Recognition of a cupin domain protein by a nanobody

A glutamate flanked by a lysine and an isoleucine marks the site on this target, a cupin domain protein from Eubacteriales. It places a hydrogen-bonding carboxylate right beside nonpolar surface. The structures and binding effects described here are all inferred by computation, and none has been measured.

The target sequence is: MNLNNNDIIKVANIDNIDEGKEIIAMNKKFKTICFVFDVGKGLPNHTHNGYASVLVYDGSVSLEFVNGEKYELNKGDFMPFDARIEHNVIARSKSKVLVTISESLAE

The starting nanobody is: QVQLVESGGGSVQAGGSLRLSCAASGRTSGVFLYAWFRQAPGKERENVAVIFVSSGSTYYAESVKGRFTISRDNAKNTVYLQMNSLKPEDTAVYYCAAASDFNDSFSIEGLVDYWGQGTQVTVSS

This is the structural model for those sequences.
Amino acid sequence: MNLNNNDIIKVANIDNIDEGKEIIAMNKKFKTICFVFDVGKGLPNHTHNGYASVLVYDGSVSLEFVNGEKYELNKGDFMPFDARIEHNVIARSKSKVLVTISESLAE
Amino acid sequence: QVQLVESGGGSVQAGGSLRLSCAASGRTSGVFLYAWFRQAPGKERENVAVIFVSSGSTYYAESVKGRFTISRDNAKNTVYLQMNSLKPEDTAVYYCAAASDFNDSFSIEGLVDYWGQGTQVTVSS
Repeated sequence: MNLNNNDIIKVANIDNIDEGKEIIAMNKKFKTICFVFDVGKGLPNHTHNGYASVLVYDGSVSLEFVNGEKYELNKGDFMPFDARIEHNVIARSKSKVLVTISESLAE
Repeated sequence: QVQLVESGGGSVQAGGSLRLSCAASGRTSGVFLYAWFRQAPGKERENVAVIFVSSGSTYYAESVKGRFTISRDNAKNTVYLQMNSLKPEDTAVYYCAAASDFNDSFSIEGLVDYWGQGTQVTVSS
């Protein structure tokens, strides 16, 4: 399995990622990051100029948007969303989540 | 702040080996990725190898795969690049790099927050 200077293309085993974060896929079109969050930790309010998804691999998180919408996600839940809307992700229990973001939309 | 100091560069004949070291110090607990880059005269800087702190997973540029190995000693906070079967085209300044803050970049170089000063590697025919 090859890495060129910009791409990450390799079989990843999510069970081997036990802390912090790791980029498990990256190419010209999307990037996937595995995050490990302790209770109460997560991604503070932010935006990405594109589309995203969250998969809860283990644990539980809340996803809150600035428009007031809130989603409680548990193991196995997959939530696609428009990341241009300001949002956060907060762990309700020790959690491992996969976040995919698209390339930035054209300006 | 993270400081990165490279060592181990030098001159070697083609077919030889060198081992580069990168000592990391400062607030290293947040670093999730270490990498080696190189820049040959008149060329763009390129990523050579990456190691992720959590899983230890490694990634290599095609031009060095099978010849170079990135590794890390957690106890010494030191990252290594073992370079075997060296070729003249491996001649470059080699840089250690680290990422600690996440961002939206879609390249390893764009993720880097900290750079070392570089160490020269010269491979003669």

The binder's CDR2 loop meets that glutamate, E22, and its neighbors, while CDR1 touches target K21 and CDR3 spreads over the region around target K31. Every substitution is in the binder, and each mutant is made from and compared with the incumbent, the best design so far.

S55G removes a CDR2 serine that hydrogen-bonds to target E22 through both side chain and backbone. The short version for S55G: likely worse binding. Glycine only grazes target N16 and E22. The missing hydroxyl and a more flexible backbone probably account for the lost bonds.

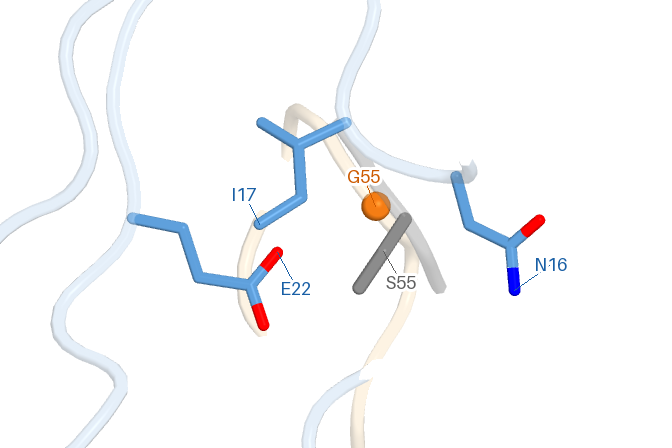
S55G is shown near target N16, I17 and E22, with the old side chain gray, the new one orange and target residues blue. Here and below, any dashes link polar atoms that lie close in one sampled model; the text goes by what most predictions agree on, which may be fewer bonds.

S107H/I108Y/L111V changes CDR3 residues that rest against target N6, M26 and I23, respectively. When modeled, this combination appears to impair binding severely. No reliable placement on the target emerges, so contacts cannot explain the result or single out a substitution.

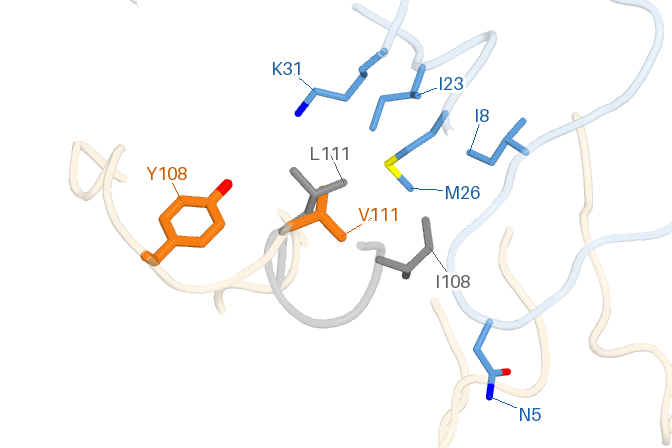
I108Y and L111V are overlaid on the incumbent's pose, near target I8, I23 and M26.

Y59F/F106L/L111R spans two loops. In CDR2, Y59 lies against target L3, I8 and K10. In CDR3, F106 nestles among target F30, K31, I101, S102 and E103, and L111 meets target I23. Predicted binding under these substitutions is greatly impaired. The mutant's position is uncertain, though losing the ring at 106 or bringing a charge to a nonpolar contact could each be costly.

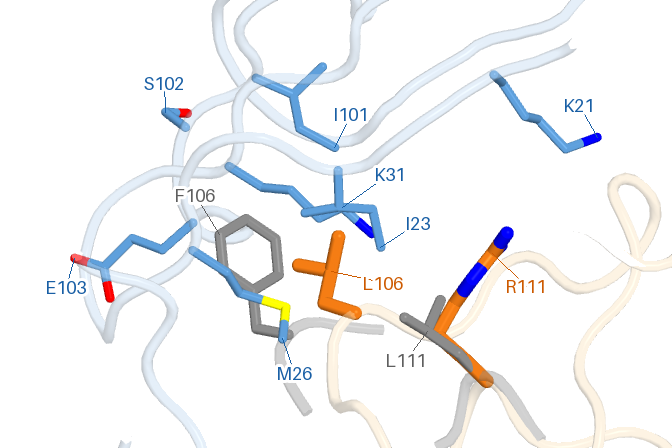
F106L and L111R are overlaid on the incumbent's pose, near target I23, K31, I101 and E103.

F32Y adds a hydroxyl to the CDR1 ring that leans on target K21. Think of F32Y as a predicted upgrade to binding. Tyrosine keeps that contact and also reaches target I23. A ring with a polar tip may suit the surroundings of a lysine, whose nonpolar stem ends in a charge. This mutant becomes the incumbent.

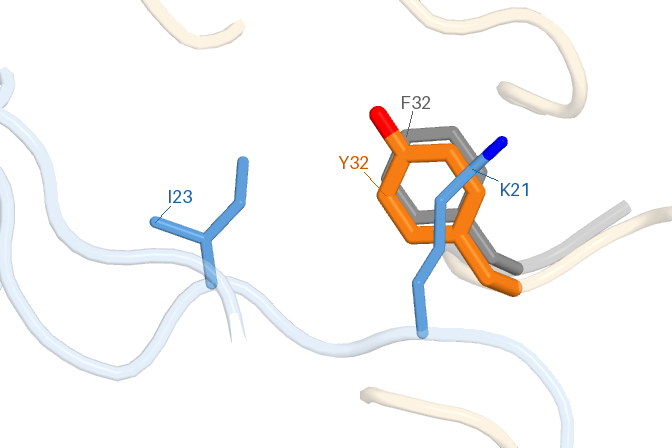
F32Y is shown beside target K21 and I23.

Consider F52R/D104Y/S107P. F52 in CDR2 covers target I8, E22 and I23, while in CDR3, D104 hydrogen-bonds to target H48 and S107 touches target N6. Relative to the incumbent, computed affinity is sharply lowered. There is no dependable structure to interpret. Charge on a nonpolar patch, loss of the histidine bond and a proline's constraint on the loop are all possible causes.

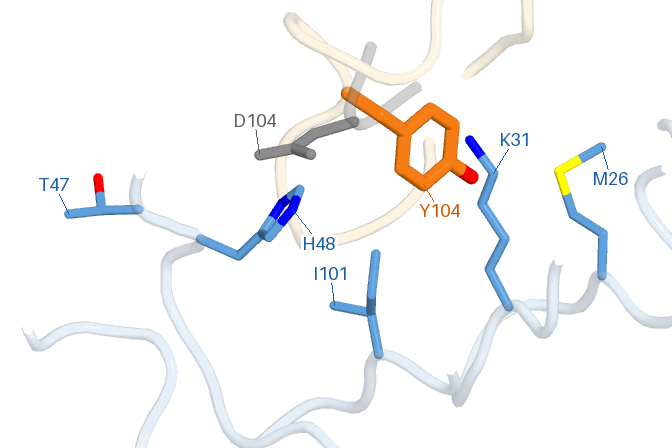
D104Y is shown with target K31, T47 and H48.

S57R/Y59V alters CDR2, where S57 only brushes target E22 and Y59 lies along target L3, I8 and K10. With this pair, the binder is expected to bind more avidly. R57 forms a salt bridge with E22, presses against target A12 and I24, and hydrogen-bonds to the target backbone at K10, V11, I23 and I24. Binder T58 also gains a bond to K10, whereas V59 makes little contact. Arginine, with its reach and many hydrogen-bond donors, is the likelier source of the gain, though this mutant does not isolate it. Both substitutions are carried forward.

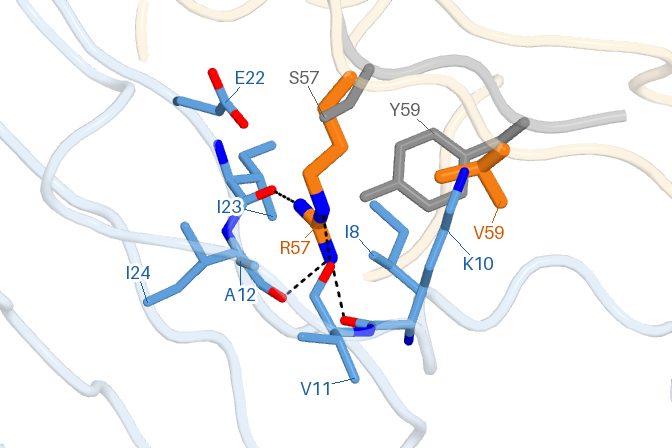
S57R and Y59V are shown among target I8, K10, A12, E22 and I24.

S54Y replaces a CDR2 serine that hydrogen-bonds to the backbone of target D18 and E19. In short, the prediction is worse binding. Tyrosine lies against target E19 and G20 without those bonds, and neighboring binder S55 loses its backbone bond to E22 and its contact with target N16. The bulky ring probably displaces this part of the loop.

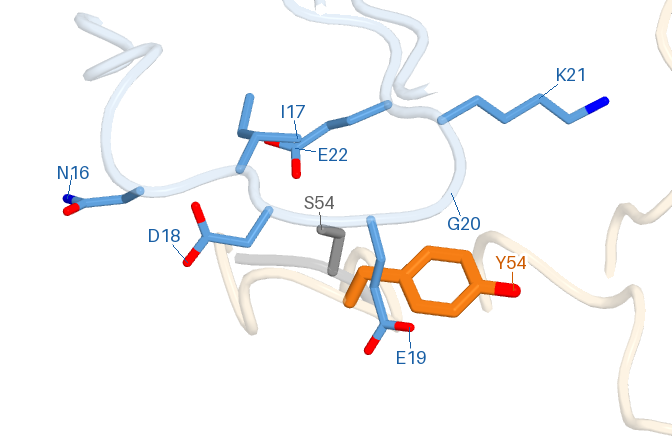
S54Y is shown against the target stretch from N16 to E22.

F106D puts a carboxylate in place of the CDR3 ring seated among target F30, K31 and I101 through E103. As modeled, it appears to impair binding. Aspartate merely skims target M26, and binder N103 loses its backbone bond to K31. A new salt bridge from binder D104 to K31 does not compensate. A short, charged side chain presumably cannot cover the surface that the ring buries.

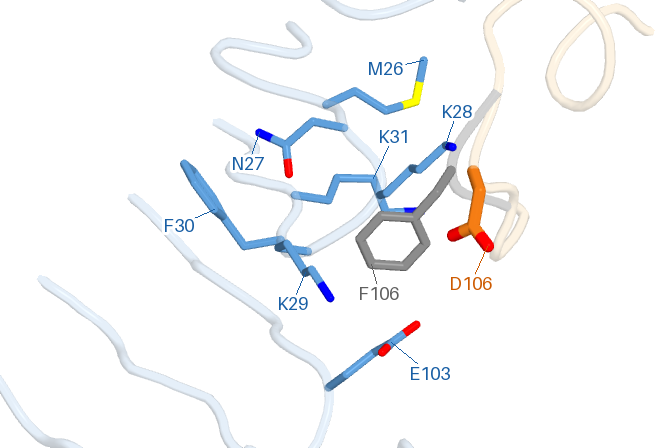
F106D is shown with target M26, F30, K31 and E103.

Y32F/S54T takes the hydroxyl from the ring on target K21 and I23, and adds a methyl to the serine bonded to target D18 and E19. Binding under this pair is computed to be weaker. T54 touches target I17 and keeps the bond to E19 but not to D18, and binder S55 again loses its backbone bond to E22, perhaps through crowding. F32 retains both of its partners, so contact with I23 does not by itself explain tyrosine's earlier advantage. Either substitution may contribute to the decline.

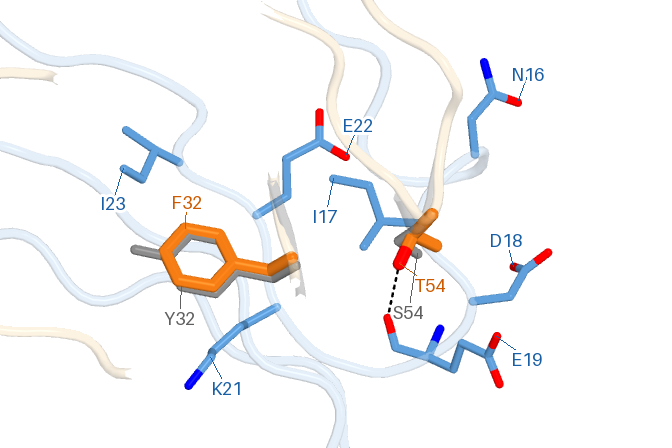
S54T and Y32F are shown with target I17, D18, E19, K21 and I23.

F52L/R57S/F106H changes the ring over target I8, E22 and I23, the arginine bridging to E22, and the ring beside target F30 and K31. Think of it as a large downgrade to predicted binding. L52 keeps only E22, and S57 simply rests on target K10. H106 holds on to target F30 and E103 and bonds to the backbone of target N27, but leaves K31, I101 and S102. The penalty probably reflects several anchors weakening together.

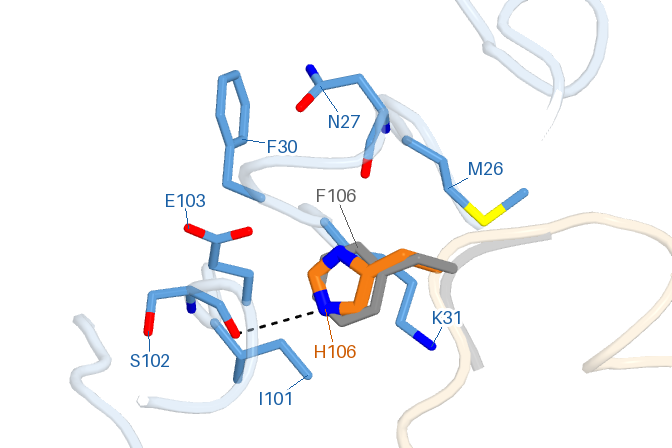
F106H is shown among target N27, F30, K31 and E103.

Consider Y32F/R57S, which reverts both the tyrosine on target K21 and I23 and the arginine tied to E22 and the nearby target backbone. Modeled affinity is lowered relative to the incumbent. F32 keeps the same neighbors. S57 manages a hydrogen bond to E22, but the salt bridge and backbone network vanish, as does the side-chain bond from binder T58 to target K10. Serine seems too short to stand in for arginine, although the change at 32 may share the cost.

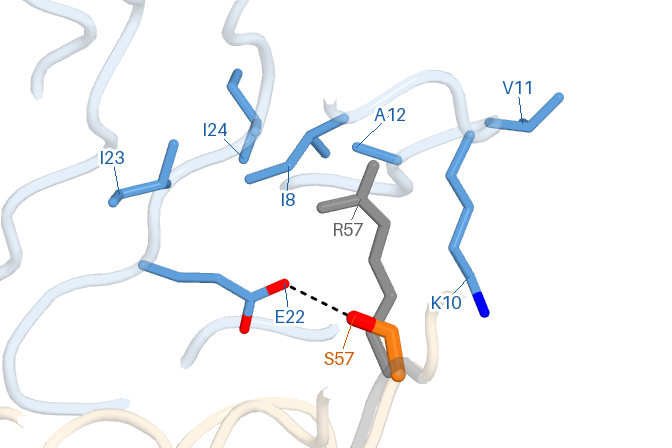
R57S is shown with target K10, V11, E22, I23 and I24.

S54G strips away the side chain that bonds to the backbone of target D18 and E19. With S54G, the model suggests, the binder may well bind less avidly. Glycine scarcely reaches E19, and binder S55 loses its contact with target N16 and its backbone bond to E22. Flexibility here seems to unsettle the loop much as bulk does.

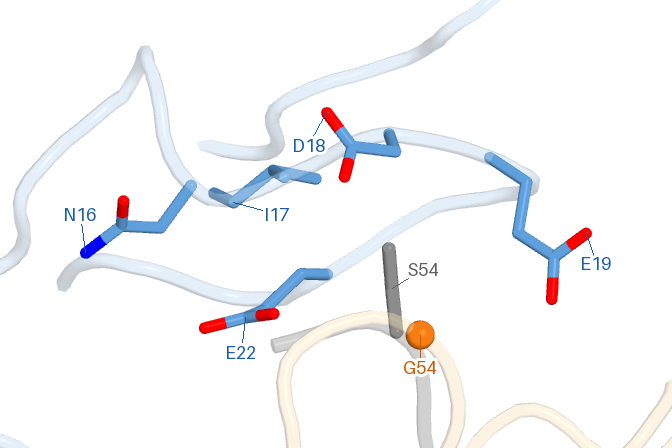
S54G is shown near target N16, D18, E19 and E22.

S54A/T58V/L111I changes that same serine, a CDR2 threonine hydrogen-bonded to target K10, and a CDR3 leucine now touching target I23 and M26. The short version of the prediction: likely no change. A54 gives up the serine's bonds, V58 keeps only the backbone bond to K10, and I111 preserves the leucine's contacts. Unlike the other mutants at 54, this one spares the backbone bond from binder S55 to target E22. Loop shape may therefore matter more than the hydroxyl at 54, though the accompanying substitutions could mask a loss. The incumbent stays.

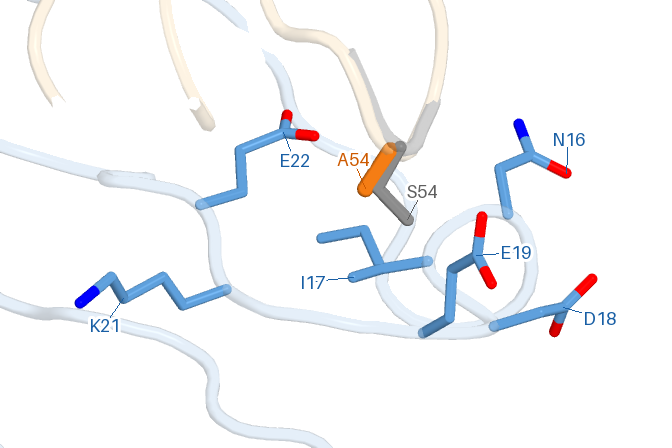
S54A is shown near target N16, I17, D18, E19 and E22.

F52Y/R57S adds a hydroxyl to the ring on target I8, E22 and I23, and removes the arginine paired with E22. In the model, this pair appears to impair binding greatly. Y52 loses I8, S57 hardly engages the target, and binder S55 and Y32 lose their backbone bond to E22 and contact with I23, respectively. The drop exceeds that of Y32F/R57S, which suggests that a polar tip is unwelcome at 52, at least without the arginine.

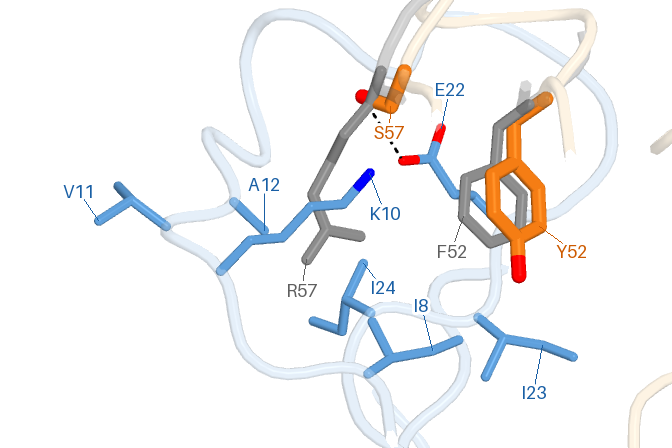
R57S and F52Y are shown with target I8, K10, E22 and I23.

N103S/I108T shortens two CDR3 residues: N103, whose backbone bonds to target K31, and I108, which sits against target M26. Computed binding under this pair is severely impaired. The mutant cannot be placed with confidence, so the cause remains open. One possibility is that the smaller, more polar threonine is a poor partner for methionine.

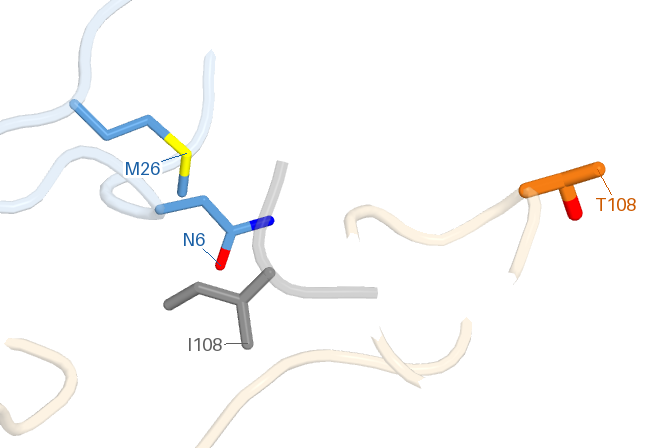
I108T is overlaid on the incumbent's pose, beside target N6 and M26.

T58D/F102Y/G110A changes the threonine bonded to target K10, a CDR3 ring resting on target I33, and a CDR3 glycine with no lasting target contact. Think of this combination as an upgrade to modeled binding. D58 keeps the backbone bond and forms a salt bridge with K10, while Y102 spans target K21, I33 and F35. A110 still has no regular partner, and binder L111 loses its contacts with target I23 and M26. Charge pairing and broader aromatic contact are both plausible reasons, and their shares cannot be separated. All three substitutions are kept.

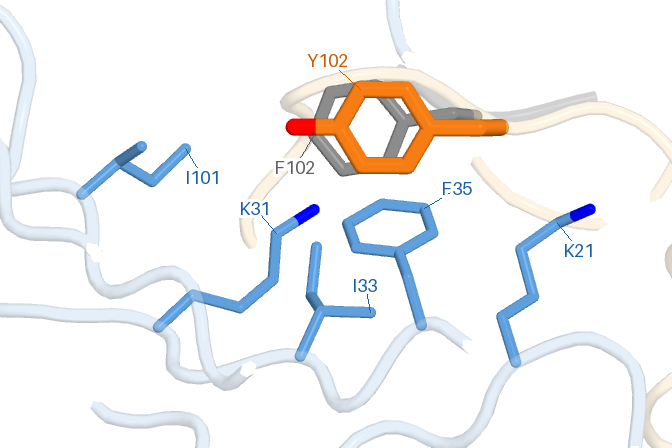
F102Y is shown with target K21, I33 and F35.

The best design overall is this mutant, which carries F32Y/S57R/T58D/Y59V/F102Y/G110A. It is predicted to bind far better than the starting nanobody, and its interface is modeled with confidence.

Its sequence is: QVQLVESGGGSVQAGGSLRLSCAASGRTSGVYLYAWFRQAPGKERENVAVIFVSSGRDVYAESVKGRFTISRDNAKNTVYLQMNSLKPEDTAVYYCAAASDYNDSFSIEALVDYWGQGTQVTVSS

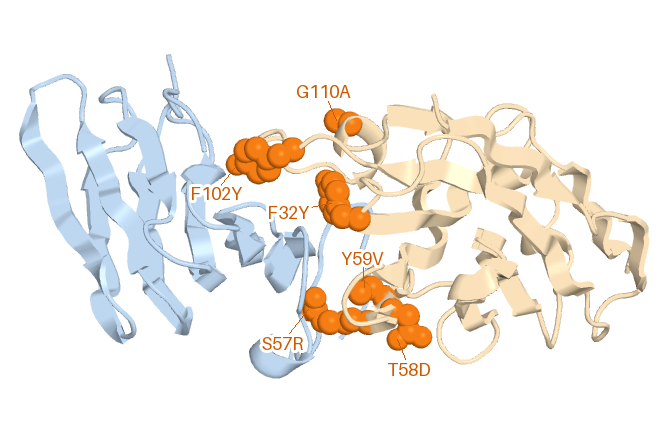
The whole final complex is shown with the target pale blue, the binder pale orange and the side chains that differ from the start as orange spheres.

The predictions favor a binder whose CDR2 complements the target's charges and exposed backbone. That means arginine at 57 for target E22 and the main chain nearby, and serine at 55 for the same glutamate. Aspartate at 58 suits target K10, although its benefit is seen only alongside other substitutions. Position 54 calls for a small side chain, serine or perhaps alanine, while 59 can do without its ring when R57 is present.

Around this polar center, the predictions favor aromatic and aliphatic cover: tyrosine at 32 and probably 102 around target K21, phenylalanine at 52 over target E22 and I23, phenylalanine at 106 beside target F30 and K31, and isoleucine at 108 against target M26. They disfavor glycine at 54 or 55, a bulky ring at 54 and a carboxylate at 106. Less directly, since the evidence comes from combined substitutions, they also argue against shortening R57 or replacing F52 or I108.